Side-chain changes in a nanobody modelled against a Burkholderia ubonensis dioxygenase domain protein

The target, a prolyl 4-hydroxylase alpha subunit Fe(2+) 2OG dioxygenase domain-containing protein from Burkholderia ubonensis, has the sequence MRYVATGSHFRFYRYREGQYFKPHRDGSQQDGQNESRVTAFFYLNDADGGETVPMPYGPREQWAYRPISPRAGDALLFEHRVWHEGRSVNSGEKYVLRTDLFYTERINLVES

The starting binder, a nanobody, has the sequence QVQLVESGGGLVQAGGSLRLSCAASRRLFIFARMAWFRQAPGKEREFVAKIGAFLDYTTYGDSVKGRFTISRDKGKNTVYLQMDSLKPEDTAVYYCAALLPLVFGGEFVELFYWGQGTQVTVSS

Co-folded model of the target and the binder:
């Protein structure tokens, strides 16, 4: 798969205090022969809690990587197949935009 | 391989201005947090400015706040540092840096790159 384009669809997520997103994998999108394979998260604010926790080996706590705290203007990229969760927001709000990276052949994220 | 290339340094009189550029060689850097650091002879590296991957969120070091402006042109894959009201204490080698957290192939990796640096000298 070869990187072709960033998707034009952005998904906006607002999490209020106490809100979370249980462990899951992101869905793929089709655009002709192009298929999305990588999620790009954009954090729009510094949030209290609301960490993204990747779990590359499966949806189990013992396999979680260190939590990634939301910091305004930062991005986090991960393959759609990576399990992850959004931890509960401790106070205030968390705003995230999501877009997808589209590919046609073997994925080589580093060379793009 | 060279990933980030700085340019625009030089000699300038105090009170003058310079604009530094940092060209990134790979499209992936449009998702990176980009930053400028500087290092004067015999000193430790000092944070100057950073700009977020999205919506151009910016942060400045206290010593340059109000005088320096970071910006980026994603179409050119280039980050700029506009330096105004320059002082002799701004004399340093300026480095561009990129940071991108990535989970790929079962690995969590923070891709972090430095440029080679460009010299800025401010004469009194």
């Amino acid at each position: 798969m070869r990187y072709v384009a960033t998707g034009s669809h952005f998904r906006f997520y607002r999490y209020r205090e106490g809100q979370y997103f249980k462990p899951h994998r992101d869905g793929s999108q089709q655009d002709g022969q192009n298929e999305s394979r990588v999620t790009a998260f954009f954090y729009l604010n510094d949030a209290d809690g609301g960490e993204t926790v990747p779990m590359p080996y499966g949806p189990r706590e013992q396999w979680a990587y260190r939590p990634i705290s939301p910091r305004a203007g930062d991005a986090l990229l991960f393959e759609h197949r990576v399990w992850h969760e959004g931890r509960s927001v401790n106070s205030g709000e968390k705003y995230v935009l999501r877009t997808d990276l589209f590919y046609t052949e073997r994925i080589n994220l580093v060379e793009s | 391989q060279v990933q980030l290339v700085e340019s625009g340094g030089g000699l300038v009189q105090a009170g003058g201005s310079l604009r530094l550029s940092c060209a990134a060689s790979r499209r992936l850097f449009i998702f990176a947090r980009m930053a400028w650091f500087r290092q004067a002879p015999g000193k430790e590296r000092e944070f100057v400015a950073k700009i977020g991957a999205f919506l151009d969120y910016t942060t400045y070091g206290d010593s340059v706040k109000g005088r320096f402006t970071i910006s980026r042109d994603k179409g050119k894959n280039t980050v700029y540092l506009q330096m105004d009201s320059l002082k002799p204490e701004d004399t340093a080698v300026y480095y561009c840096a990129a940071l991108l957290p990535l989970v790929f192939g079962g690995e969590f990796v923070e891709l972090f790159y430095w440029g080679q640096g460009t010299q800025v000298t401010v004469s009194s």

The site includes target strand residues such as T6, F42, P54 and G73 through E79, with loop residues such as Y3, F10, L44, Y65, R66, I68 and V82. Numbering runs sequentially along each chain and follows no antibody scheme. All structures and binding outcomes here are computed predictions, not laboratory measurements. Each candidate changes the binder in the best design so far, initially the starting nanobody, which has no reliably modelled position on the target.

The first candidate changes R to P at position 27 in CDR1, with L to Q at 100 and F to V at 104 in CDR3, and is expected to weaken binding. Neither it nor its parent docks convincingly, so no contacts are available to explain the decline.

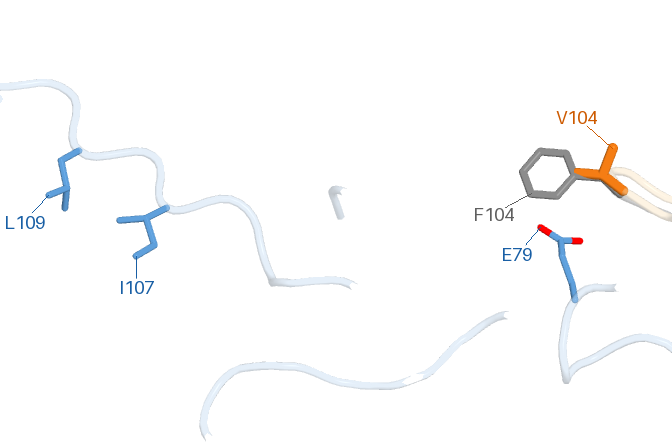
The F to V change at position 104 near target E79, I107 and L109, with the old side chain gray, the new one orange and target residues blue, as in all close-ups. Each close-up shows one of several predicted models, with close polar atoms joined by dashes; only those that persist from model to model count as bonds in the text.

Applied to the starting design, F to Y at position 54 and Y to W at 57 in CDR2, with L to F at 100, disfavor predicted binding. All three side chains grow, but the placement remains too uncertain to show why this matters.

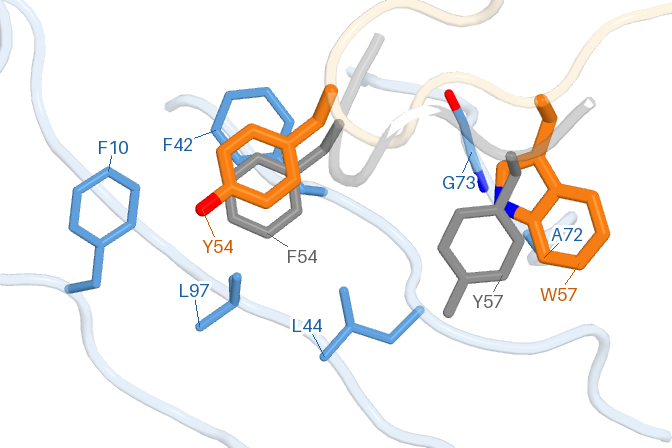
F to Y at position 54 and Y to W at 57, near target F10, F42, L44 and L97.

Changing L to R at position 99 in CDR3 yields a binder predicted to grip the target more firmly, and it becomes the best design so far. The complex now has a credible arrangement, yet R99 makes no consistent contact with the target. Its benefit may be indirect, perhaps through the shape of the loop.

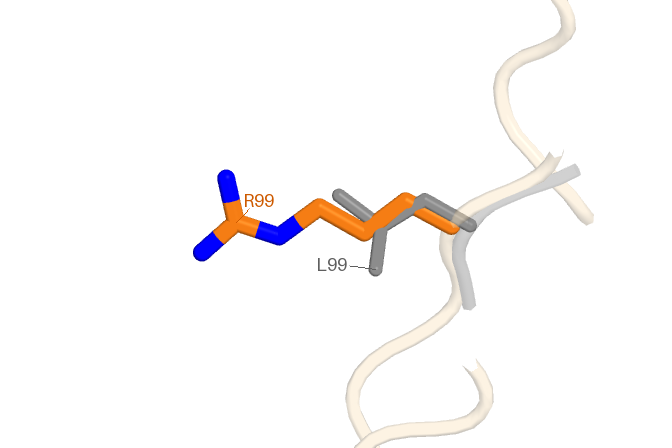
L to R at position 99, with no target residue close enough to be drawn.

Three CDR3 changes, L to F at position 102, F to Y at 104 and F to V at 108, are expected to weaken binding. The original side chains rest against target L77, E79, and the R66 and I68 pair, respectively. With all three replaced, the docking becomes uncertain again, and no single cause can be identified.

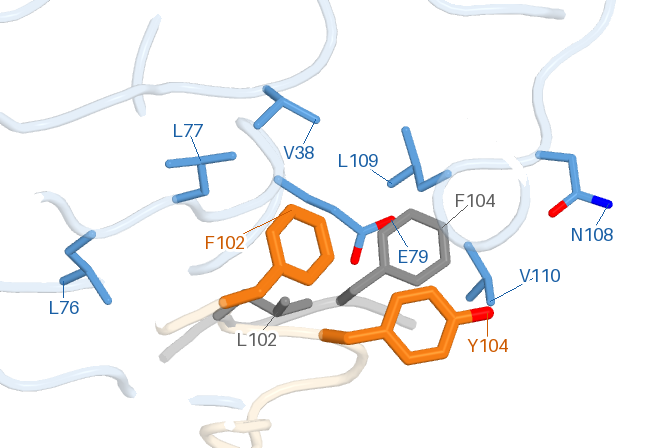
L to F at position 102 and F to Y at 104, near target L76, L77 and E79.

Changing only F to M at position 108 is about neutral for predicted binding and is not kept. Where the ring lies against target R66 and I68, methionine meets Y65 and I68, with a backbone hydrogen bond to Y65. A flexible nonpolar chain appears able to stand in for the ring.

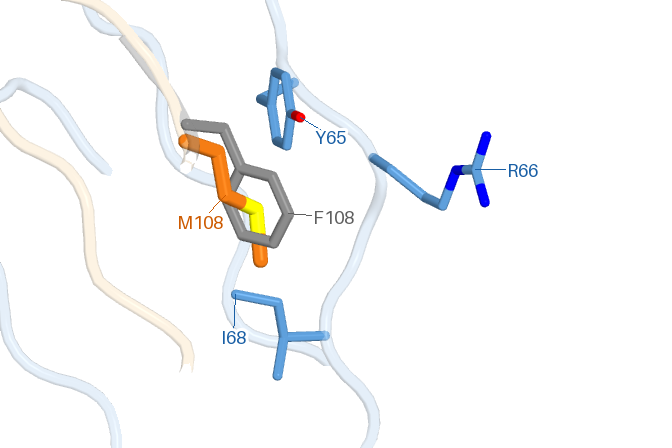
F to M at position 108, beside target Y65, R66 and I68.

With F to E at position 54, the binder is predicted to hold the target less firmly. F54 sits among target F10, F42 and L97, and glutamate reaches only the first two. A carboxylate is costly to remove from water, and this nonpolar patch probably offers it little compensation.

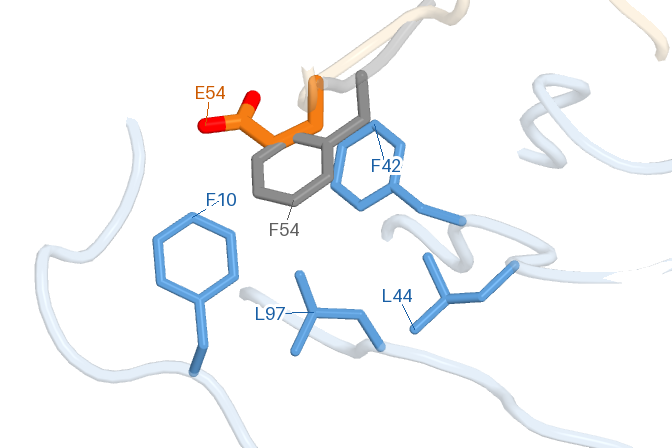
F to E at position 54, among target F10, F42, L44 and L97.

The next candidate combines F to V at position 54, L to I at 102 and G to I at 105, and is expected to improve binding. All three are carried forward. V54 stays nonpolar but retains only target F42, while I102 touches target L109 as well as L77. I105 preserves glycine's backbone hydrogen bond to target E79 and adds packing against R81 and V82. Binder E110 also forms a salt bridge with target R66, and the credit cannot be divided among the changes.

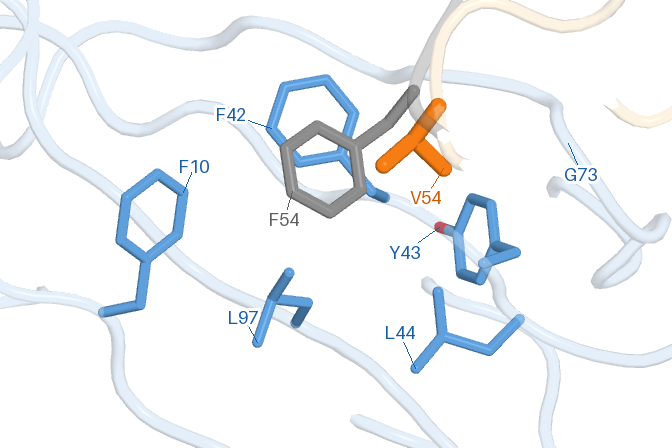
F to V at position 54, near target F10, F42, L44 and L97.

Applied to the best design so far, P to L at position 101 in CDR3 strongly favors predicted binding and is retained. Proline touches target L76 and makes a backbone hydrogen bond with L77. Leucine keeps both, reaches I68 and adds a backbone bond with A75. Unlike proline, it has an amide hydrogen to donate, which plausibly lets CDR3 pair more fully with the target strand.

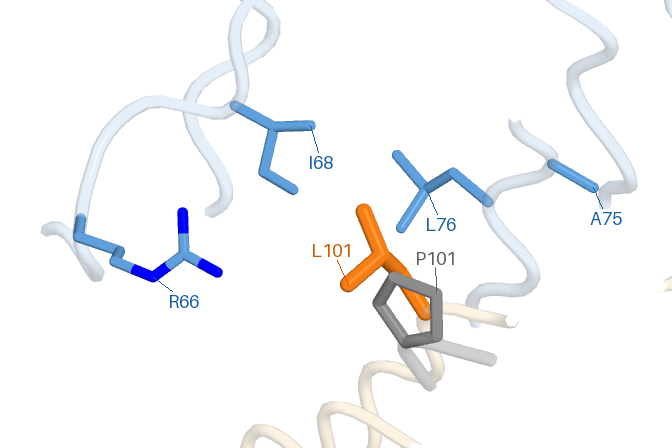
P to L at position 101, beside target I68, A75 and L76.

Changing F to I at position 104 gives a binder predicted to grip about as firmly, and it is not adopted. Both residues lie against target E79, so the ring seems dispensable. Binder I102 and I105 lose contact with target L77 and V82, respectively, at no evident cost.

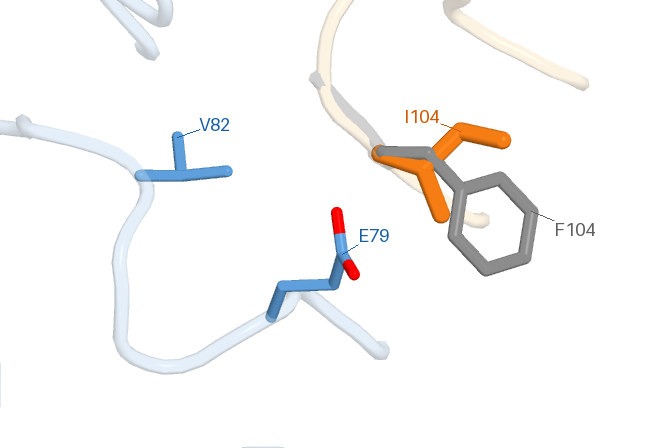
F to I at position 104, near target E79 and V82.

Together, L to R at position 101, V to I at 103 and I to L at 105 are expected to weaken binding. The binder shifts on the target. R101 gains a salt bridge to target D74 but gives up I68, L76 and the backbone bond with A75. I103 loses valine's backbone bond with target E79, and L105 has no lasting contact. The new charge pair apparently cannot offset the poorer strand pairing.

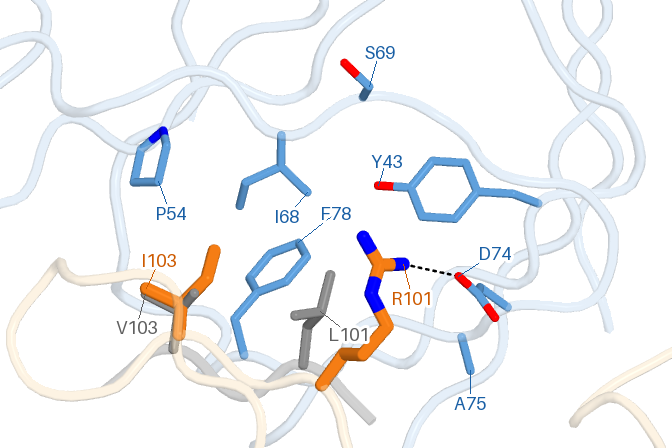
V to I at position 103 and L to R at 101, near target P54, I68, D74 and F78.

As a group, F to Y at position 31, A to Y at 53, D to G at 56 and V to Y at 109 favor predicted binding, and all enter the best design so far. In CDR1, Y31 keeps the ring's contacts with target F42, L77 and L101 and gains hydrogen bonds to target Y3 and T6, as its added hydroxyl permits. In CDR2, Y53 spans target F10 and F42, where alanine reaches only F42. Positions 56 and 109 make no regular contact before or after, so the first two changes are the likelier contributors.

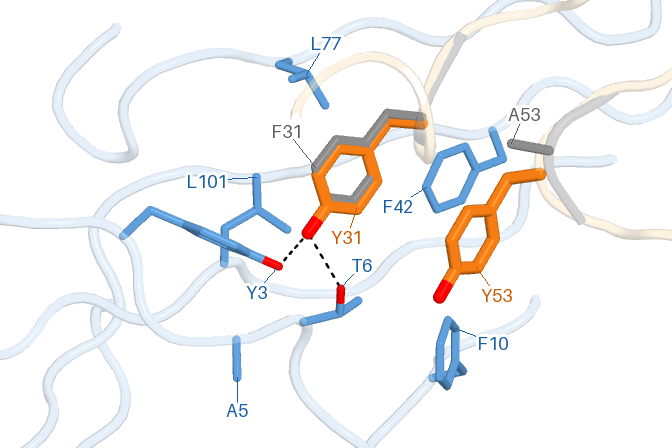
F to Y at position 31 and A to Y at 53, near target Y3, T6, F10 and F42.

Changing Y to L at position 53 yields a binder predicted to grip much less firmly. Leucine touches target F42 but not F10, and a new salt bridge from binder R33 to target D74 does not compensate. This isolated change suggests that the position needs the reach and flat face of a ring, beyond simple hydrophobicity.

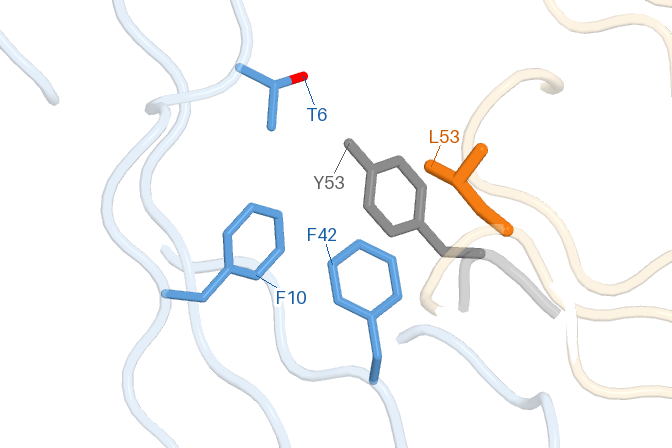
Y to L at position 53, near target T6, F10 and F42.

A candidate with R to D at position 27, Y to T at 53, L to Y at 101 and I to F at 105 is expected to weaken binding greatly. T53, like leucine, misses target F10. F105 keeps its backbone bond but loses packing on target P56, R81 and V82, and position 27 loses a marginal contact with target Y3. Y101 preserves the strand pairing and adds target I68 and D74, so the damage may lie mainly elsewhere.

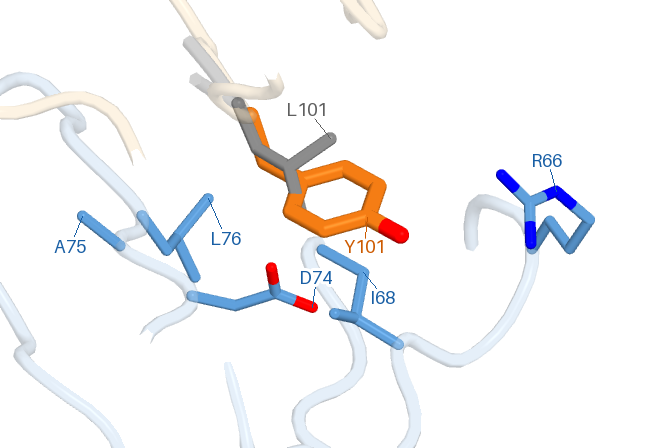
L to Y at position 101, near target I68, D74, A75 and L76.

Applied together, Y to V at position 31, L to V at 101 and F to D at 104 strongly disfavor predicted binding. V31 loses the hydrogen bonds to target Y3 and T6 and the packing on target T6 and L101. D104 forms a salt bridge with target R81 but sits near the like charge of E79, and binder I105 loses its backbone bond to that glutamate. V101 keeps leucine's contacts, making the other two changes the more plausible causes.

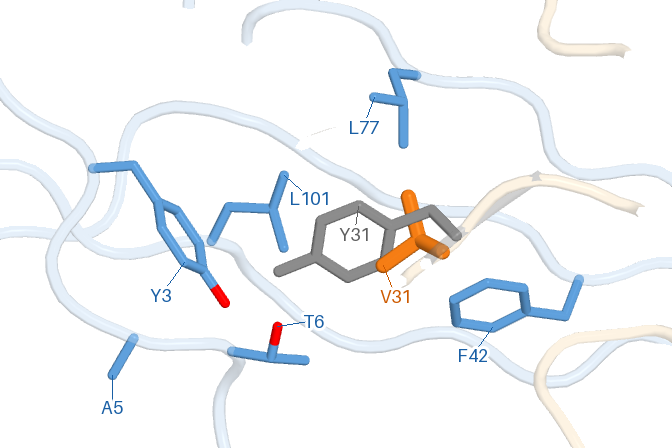
Y to V at position 31, near target Y3, T6, F42 and L77.

Changing Y to F at position 57, R to Q at 99 and F to W at 108 gives a binder with a much weaker predicted grip. R99 by now forms a salt bridge with target D74, despite lying near target R66, and neutral glutamine loses it. W108 moves from target Y65 and I68 to P56 and R66. F57 adds target A72 and G73 to its L44 contact, while binder K50 loses its hydrogen bond to A72. Any of these could contribute.

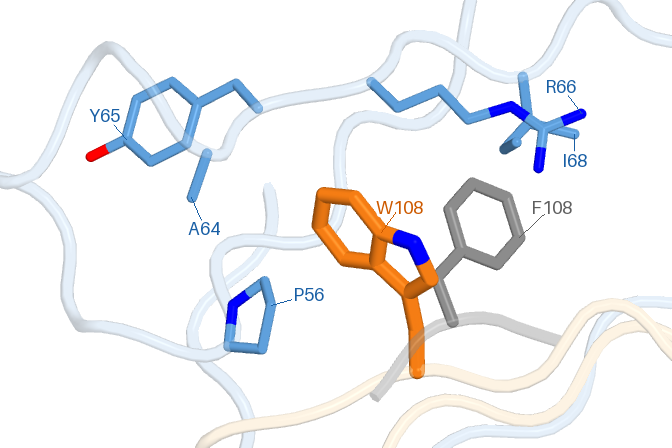
F to W at position 108, near target P56, Y65, R66 and I68.

The change from I to R at position 105 is expected to leave binding about as it is, and isoleucine stays. Arginine gives up packing on target P56, R81 and V82 but keeps the backbone bond to E79, suggesting that this packing is not essential. Binder V103 also loses its own backbone bond to E79 without a clear penalty.

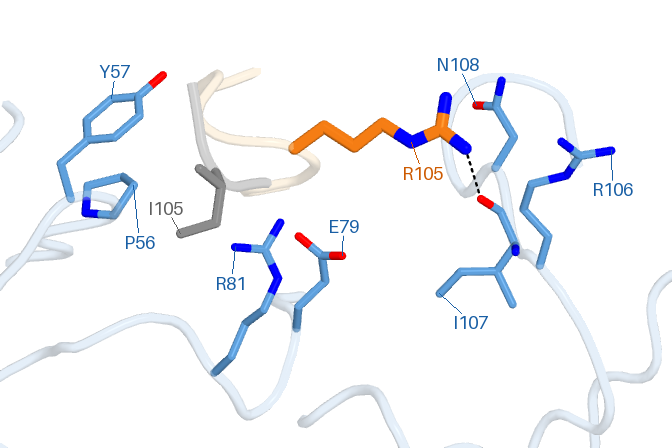
I to R at position 105, near target P56, E79 and R81.

In combination, G to S at position 52, V to H at 103 and G to Y at 106 strongly disfavor predicted binding. The larger, more polar H103 keeps its backbone bonds but loses target Y65 and V82. Y106 trades a backbone bond to target Y65 for packing on target Y57. S52 grazes target F42 instead of G73, and neighboring binder Y53 leaves both F10 and F42. These small residues may be needed to let the loops sit closely.

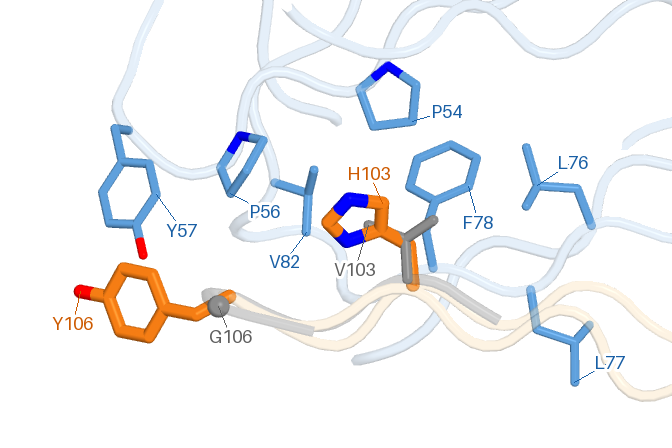
V to H at position 103 and G to Y at 106, near target P54, Y57, F78 and V82.

With Y to Q at position 57, the binder is predicted to grip less firmly. Tyrosine rests on target L44, which polar glutamine only brushes. Binder Y53 also loses target F10, and V54 moves from L44 to F10 and F42, so the ring may help organize CDR2 as a whole.

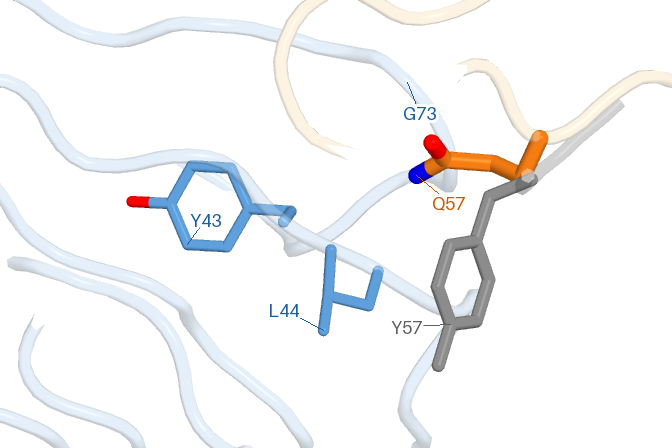
Y to Q at position 57, near target Y43, L44 and G73.

The best design overall is the candidate that introduces Y31, Y53, G56 and Y109, on top of the earlier V54, R99, L101, I102 and I105. It has a confidently modelled interface and is predicted to bind far better than the starting nanobody. Its sequence is QVQLVESGGGLVQAGGSLRLSCAASRRLFIYARMAWFRQAPGKEREFVAKIGYVLGYTTYGDSVKGRFTISRDKGKNTVYLQMDSLKPEDTAVYYCAARLLIVFIGEFYELFYWGQGTQVTVSS

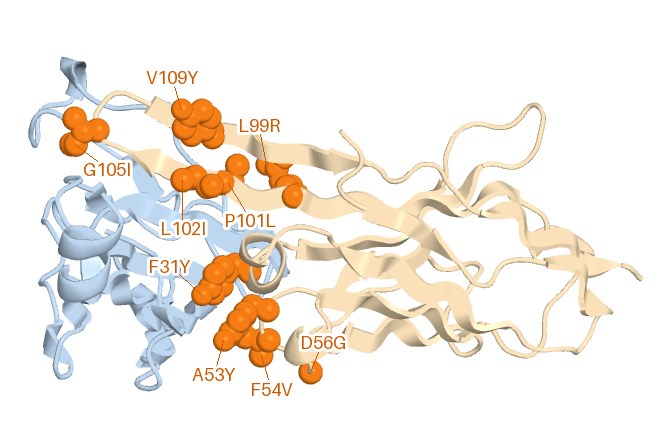
The whole final complex, with the target pale blue, the binder pale orange and side chains that differ from the start as orange spheres.

The predictions favor a binder whose CDR3 pairs its backbone with target A75, L77 and E79. Binder position 101 is best served by a residue that can donate a backbone hydrogen bond, with leucine the best supported, and position 103 by a compact valine against target P54, Y65, F78 and V82. Arginine at 99 is favored and lies opposite target D74. In single changes, position 104 tolerates isoleucine, 105 arginine and 108 methionine.

On the adjoining nonpolar surface, the predictions favor tyrosine at binder position 53 across target F10 and F42, tyrosine at 57 against L44, and a nonpolar residue at 54. Tyrosine at 31, bonding to target Y3 and T6, is also favored, though only tested alongside other changes. They argue against proline at 101, leucine at 53, glutamate at 54 and glutamine at 57. Less certainly, they discourage acid at 104, enlarging the glycines at 52 and 106, and gaining a salt bridge at the expense of backbone pairing or nonpolar packing.